# Fitting a Nanobody to the Helices of Hemerythrin

How does a binder cover a greasy patch that is ringed with charges? Burying nonpolar side chains is favorable, but stripping water from their charged neighbors has a cost unless they find new partners. That was the problem posed by a largely helical face of our target, hemerythrin from Propionivibrio.

Target sequence: MDSDSVRPYVWRTDFELGIPLIDDQHRVLVKMINEAHHRLNGDPSAAEVSEIVNGLLSYADYHFETEERYAVEYGYDRAHGVAYAEHISEHRAFARDVADVARRLAAGERVETPALLTYLRRWLTDHILELDRRIGDFAGALD

Starting nanobody: DVQLVESGGGLVQPGGSLRLSCAASESSISDLALAWYRQGPGEQRELVAVISSNGNLFYADSVKGRFTISRDNAKNMVYLLMSNLRPEDTAVYYCNRLLKGPWGQGTQVTVSS

Predicted complex (target, then binder):
């Protein structure tokens, strides 16, 4: 049985939300995780791990801002306030938890690279298929 | 720094259940993401489950649907409820902060008929 940490992260057709900008940003995140898998295979330096974690955090923050703006533009926050609050809470928790990892890396701590890859892959997959899907479905129903 | 101690391991038959505990001391876990890891005989450590700082849950594919991670911030505890156990779940289990490597002795889980 293959583990998430040893095989590439592959774009899935059920990731498509039907919102072109958001779908493109999700493809970038999948590509970044795949590049991380490639670069971190073996015994990466702390600097390499730190560069990848900070790059992912930076792009994720940009992506979250875009997603949150689109949800408000569509009226998702007004129509599904509880779901929107849950979505925001997940974005903030991810950013906080990964920033903590980034701080520990900057302080010289090492991380288990297979665990890092497993976590990022699982988080993004679950987030797209569970929370972002709801925004995509809502936006699709508007027309 | 928070100090974490694992307990609750043991010998169990295939299909059985076991609940692992992780007792935190020296500081609160309330704002921390916490994780369970495991290391089988001759294997590398692997991430098993994560509970985020706001309670969100993530599982490795190998345990999804069978294991449940939870936290009780008031008691400063993290738990791993393992059900439908299989021989390949045999490992030393460790609790730690998200993506920080295991430190302690861990707790041994052995699944054998």
């Amino acid at each position: 049985m293959d583990s998430d940490s040893v095989r590439p992260y592959v774009w899935r057709t059920d990731f498509e939300l039907g919102i072109p900008l958001i779908d493109d940003q999700h493809r970038v995140l999948v590509k970044m995780i795949n590049e991380a898998h490639h670069r971190l295979n073996g015994d990466p330096s702390a600097a390499e791990v730190s560069e990848i974690v900070n790059g992912l955090l930076s792009y994720a923050d940009y992506h979250f801002e875009t997603e949150e703006r689109y949800a408000v533009e569509y009226g998702y926050d007004r129509a599904h306030g509880v779901a929107y609050a849950e979505h925001i809470s997940e974005h903030r928790a991810f950013a906080r938890d990964v920033a903590d990892v980034a701080r520990r890396l900057a302080a010289g701590e090492r991380v288990e690279t297979p665990a890092l890859l497993t976590y990022l892959r699982r988080w993004l997959t679950d987030h797209i298929l569970e929370l972002d899907r709801r925004i995509g479905d809502f936006a699709g129903a508007l027309d | 720094d928070v100090q974490l101690v694992e307990s609750g391991g043991g010998l169990v038959q295939p299909g059985g259940s076991l609940r692992l505990s992780c007792a935190a001391s020296e500081s609160s876990i309330s704002d921390l993401a916490l994780a369970w890891y495991r290391q089988g005989p001759g294997e590398q450590r692997e991430l098993v489950a994560v509970i985020s700082s706001n309670g969100n849950l993530f599982y490795a594919d190998s345990v999804k649907g069978r294991f449940t991670i939870s936290r009780d911030n008031a008691k400063n505890m993290v738990y791993l409820l393992m059900s439908n156990l299989r021989p390949e779940d045999t490992a030393v289990y460790y609790c730690n902060r998200l993506l920080k490597g295991p430190w302690g002795q861990g707790t041994q889980v052995t699944v054998s008929s």

Every structure and binding change here was computed rather than measured. Residues are numbered sequentially along each chain, not by an antibody convention. Each trial made one mutation in the working design, the best one so far, and was judged against it.

## 1. A33G

We began in CDR1, where A33G removed a methyl group that rested against the target's D97. Predicted affinity decreased sharply, and the mutation was dropped. No reliable bound structure emerged, so we can only suspect the lost packing or glycine's extra backbone freedom.

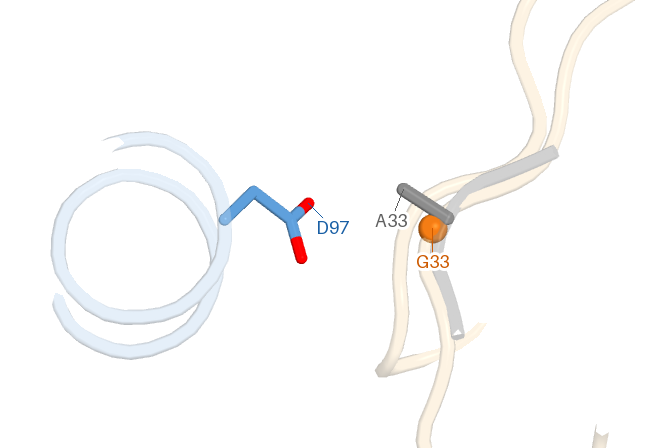
A33G beside target D97, with the old side chain gray, the new one orange and the target blue. Here and below, any dashes link polar atoms that lie close in one sampled model; the text counts only contacts that most of the models share.

## 2. G101V

G101V added a branched side chain in CDR3, where glycine had only grazed the target's E112. This was predicted to stabilize the complex, and it entered the working design. The valine lay against target loop residues R110, V111 and E112, probably covering surface that glycine could not reach. Elsewhere, binder Y59 gained a backbone hydrogen bond to target R122, while binder N56 lost its packing against target E90.

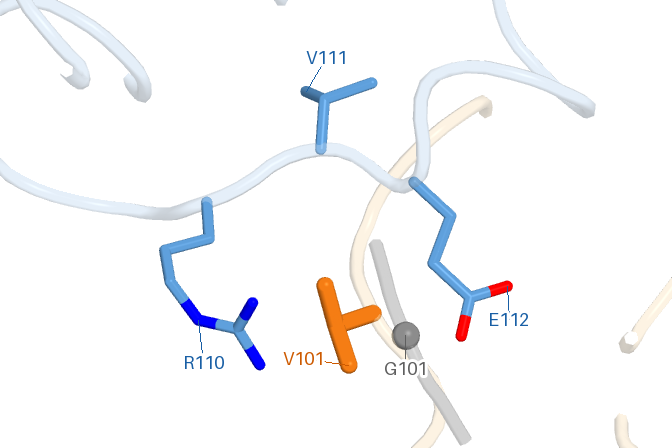
G101V with target residues R110, V111 and E112.

## 3. N56S

In CDR2, N56S shortened an asparagine that by now just brushed the target's E90. Predicted affinity increased, and serine was carried forward. Its hydroxyl formed a hydrogen bond to E90, suggesting that the shorter donor was better placed for that carboxylate.

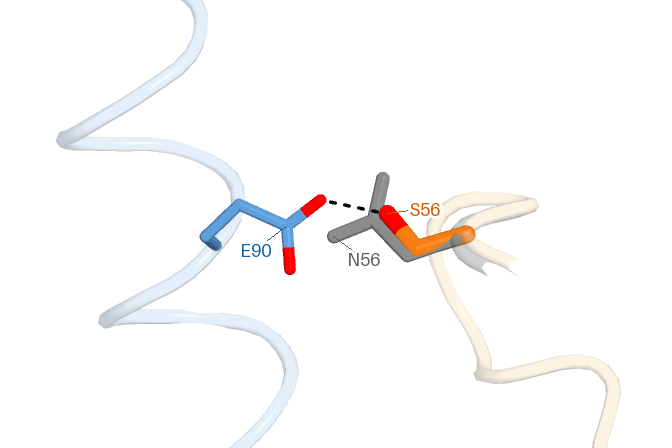
N56S next to target E90.

## 4. L98S

L98S replaced a CDR3 leucine that leaned on the target's Y119 while its backbone hydrogen-bonded to target R104. The mutation was predicted to destabilize the complex severely, so leucine stayed. The variant could not be placed with confidence. A small polar group was presumably a poor substitute for hydrocarbon against an aromatic ring.

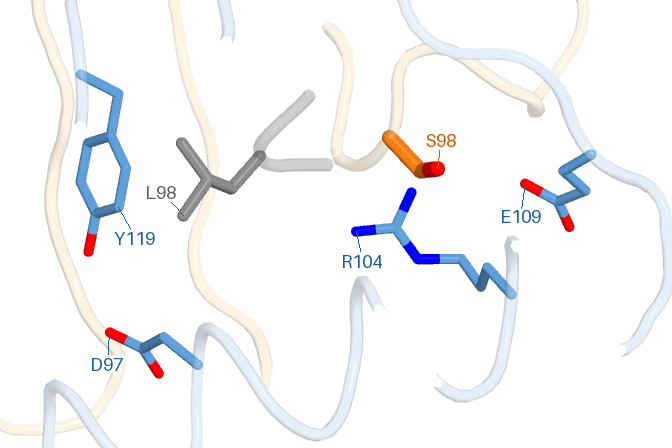
L98S laid onto the earlier design's pose, with target D97, R104, E109 and Y119.

## 5. K100A

K100A trimmed a CDR3 lysine in light contact with the target's R104 and E109. Predicted affinity was essentially unchanged, and the working design kept lysine. Alanine skimmed target R104 and E112. That glutamate gained a backbone hydrogen bond with binder L99 and packing with binder V101, but lost packing with binder R45. Either lysine contributed little, or these shifts made up for it.

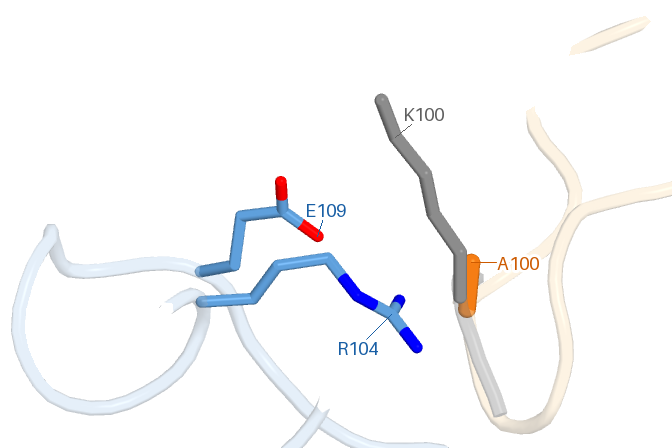
K100A near target R104 and E109.

## 6. L99F

L99F enlarged a CDR3 leucine nestled among the target's V101, A115, L116 and Y119. Predicted affinity decreased, and the mutation was set aside. Phenylalanine reached the same residues and added a backbone hydrogen bond with target E112, against which binder V101 and W103 now packed. However, binder R45, L47 and F58 each lost a packing contact, so the ring may have fitted only by disturbing the wider interface.

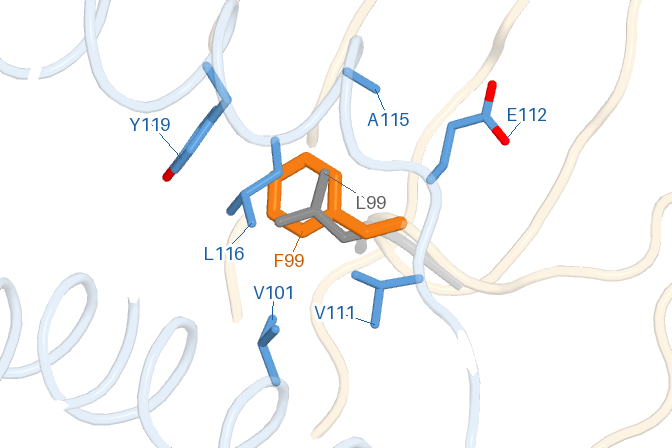
L99F among target V101, V111, E112, A115, L116 and Y119.

## 7. S56Y

S56Y put a large aromatic in place of the serine that hydrogen-bonded to the target's E90. The complex was predicted to be about as stable as before, so serine remained. Tyrosine lay against target Y119, W123 and D126, hydrogen-bonding to D126 and the backbone of R122. Those gains were perhaps offset by the missing E90 bond and by reshuffled packing at binder L47 and F58.

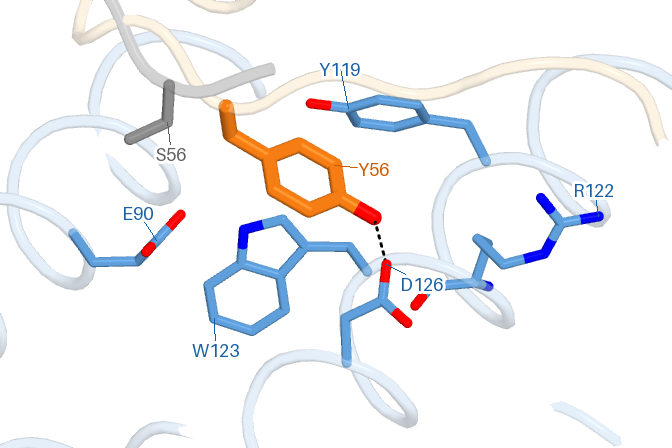
S56Y with target E90, Y119, R122, W123 and D126.

## 8. L99N

L99N introduced an amide of roughly leucine's size where leucine touched the target's V101, A115, L116 and Y119. The result was a large decrease in predicted affinity, and leucine was retained. There was no trustworthy complex to inspect, but an amide would likely give up its water here without finding good hydrogen-bond partners.

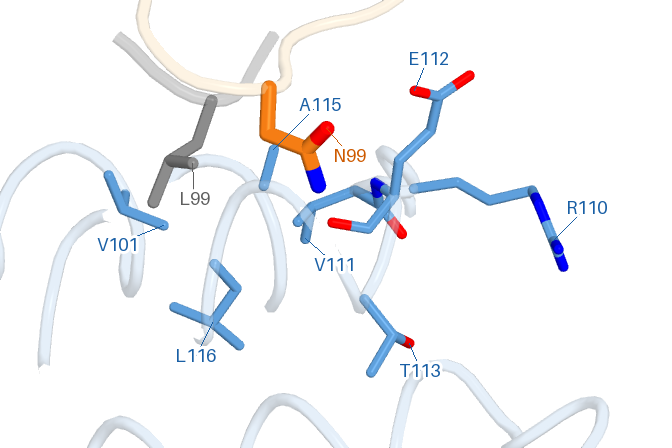
L99N laid onto the earlier design's pose, with target residues including V101, V111, A115 and L116.

## 9. R97I

R97I removed a CDR3 arginine that formed a salt bridge with the target's D100 but also sat near the target's positive R104. Predicted affinity held about level, and the mutation was not adopted. Isoleucine made only glancing contact with either residue, and binder V101 lost its packing against target V111. Losing an attraction and a repulsion together may have roughly balanced out.

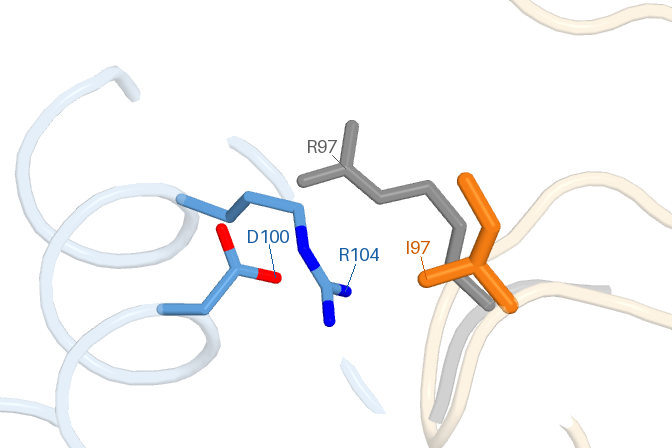
R97I beside target D100 and R104.

## 10. R97P

R97P exchanged the same arginine, paired with target D100 and close to R104, for proline. This was predicted to destabilize the complex greatly, and it was discarded. Proline had no lasting contact with the target, and binder R45 and V101 both lost packing. Since isoleucine had managed without the salt bridge, the likelier cause was proline's constrained backbone and missing amide hydrogen at the base of CDR3.

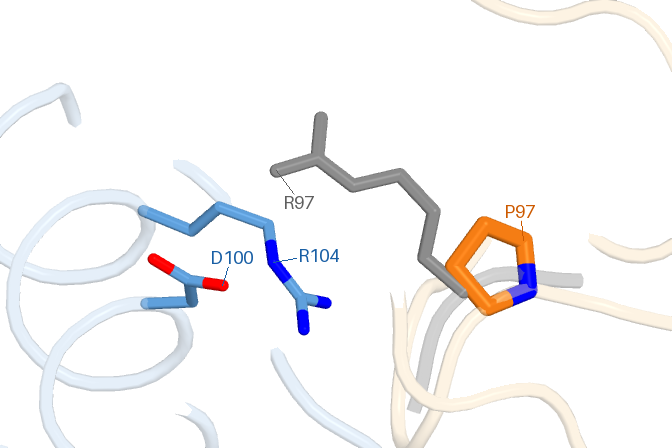
R97P with target D100 and R104.

## 11. L99H

L99H offered an imidazole ring to the target's V101, A115, L116 and Y119, the leucine's partners. Predicted affinity decreased steeply, leaving the working design as it was. No convincing binding arrangement was found. Taken with asparagine and phenylalanine, this suggested that the patch tolerated polarity even less than extra bulk.

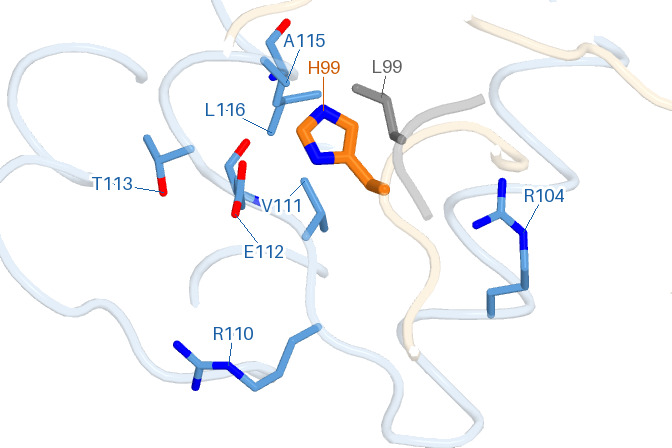
L99H laid onto the earlier design's pose, with target residues including R104, V111, A115 and L116.

## 12. S52H

Back in CDR2, S52H enlarged a serine that scarcely reached the target's A93 and D97. There was no appreciable change in predicted affinity, and serine was kept. Histidine packed against target Y119 and hydrogen-bonded to it. The price may have been paid nearby, where binder L47 and F58 lost packing with target A115 and W123, respectively.

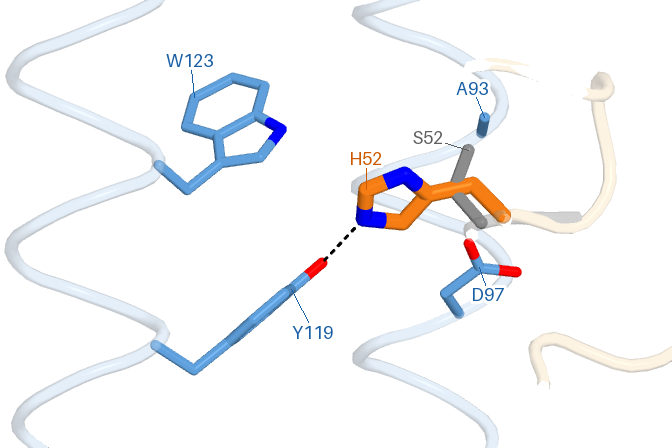
S52H among target A93, D97, Y119 and W123.

## 13. S52I

S52I placed a branched hydrocarbon at that same serine, on the fringe of the target's A93 and D97. The complex was predicted to be strongly destabilized, and the mutation went no further. Isoleucine only grazed target E90, A93 and D97, while binder V50 lost its packing against target Y119. Histidine had fitted, so branching or a nonpolar group beside carboxylates seemed a better explanation than size.

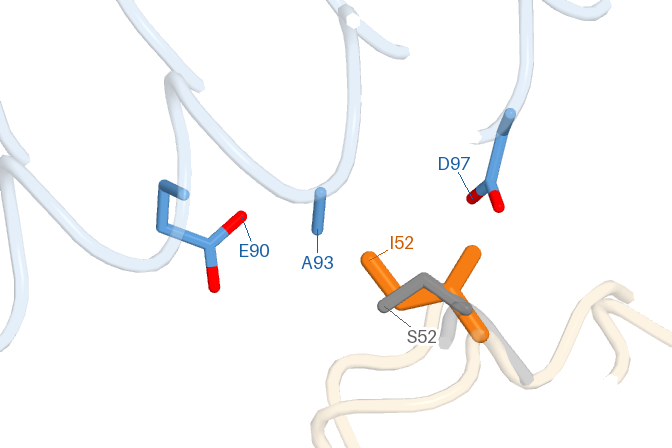
S52I near target E90, A93 and D97.

## 14. R97Y

R97Y substituted tyrosine for the arginine that bridged to the target's D100 alongside R104. Predicted affinity decreased, so arginine stayed. Tyrosine merely brushed target R104. The contacts did not explain why it fared worse than isoleucine, which also lacked the salt bridge.

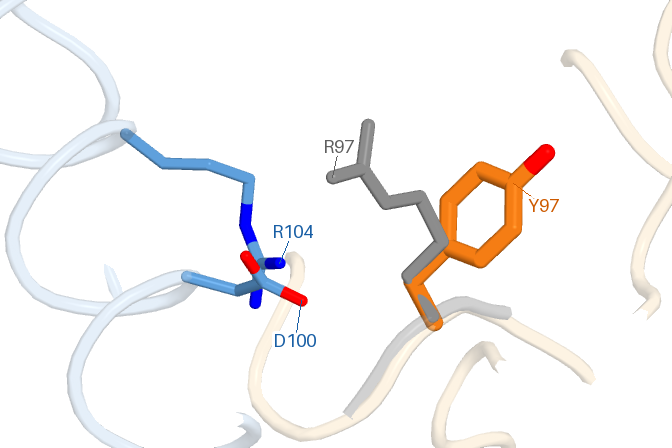
R97Y alongside target D100 and R104.

## 15. F58M

F58M swapped a rigid CDR2 ring, then resting on the target's W123 and D126, for a flexible thioether. The mutation was predicted to stabilize the complex and joined the working design. Methionine settled against target Y119, R122 and W123, although binder L47 lost packing with target A115. Its flexible chain plausibly followed this uneven surface more closely.

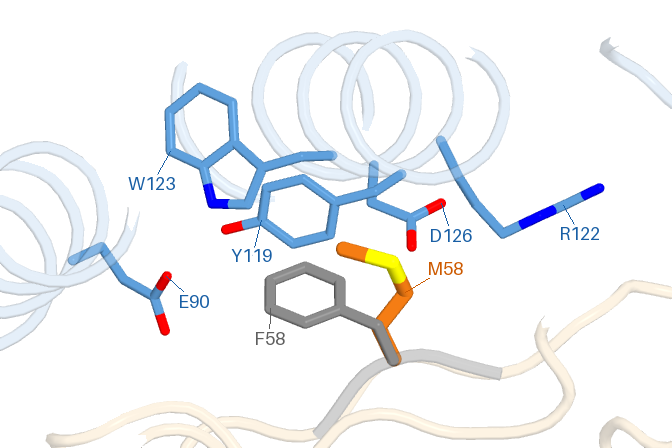
F58M with target E90, Y119, R122, W123 and D126.

## What this target wants from a binder

The best design combined G101V, N56S and F58M. Its predicted affinity was far higher than that of the starting nanobody, and its interface was modelled with confidence.

Final nanobody: DVQLVESGGGLVQPGGSLRLSCAASESSISDLALAWYRQGPGEQRELVAVISSNGSLMYADSVKGRFTISRDNAKNMVYLLMSNLRPEDTAVYYCNRLLKVPWGQGTQVTVSS

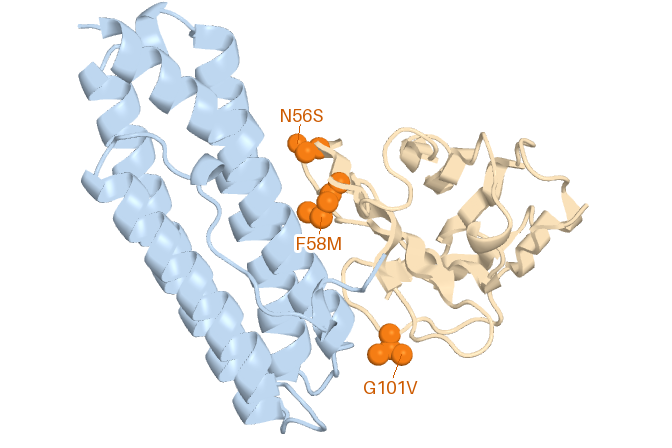
The final complex, with the target pale blue, the binder pale orange and side chains that differ from the start as orange spheres.

Above all, the predictions favored a hydrophobic center: binder L99 against the target's V101, A115, L116 and Y119, with binder L98 and M58 also gathered around Y119. They favored valine over glycine at binder position 101 too, although its loop contacts varied and were not evident in the final model.

Around that center, they favored small side chains, with binder A33 against target D97 and binder S56 hydrogen-bonding to target E90. Binder S53 and N54 supplied further hydrogen bonds, L47 and V50 added packing, and R45, D61 and K64 formed salt bridges, but none of these was varied. The charges on binder R97 and K100 could each be removed with little predicted effect.

The choices to avoid in the binder, by these predictions, were glycine at 33, isoleucine at 52, proline or tyrosine at 97, serine at 98, and polar or aromatic replacements at 99. Larger side chains that made new contacts often disturbed others, so the predictions favored residues that fitted comfortably alongside their neighbors.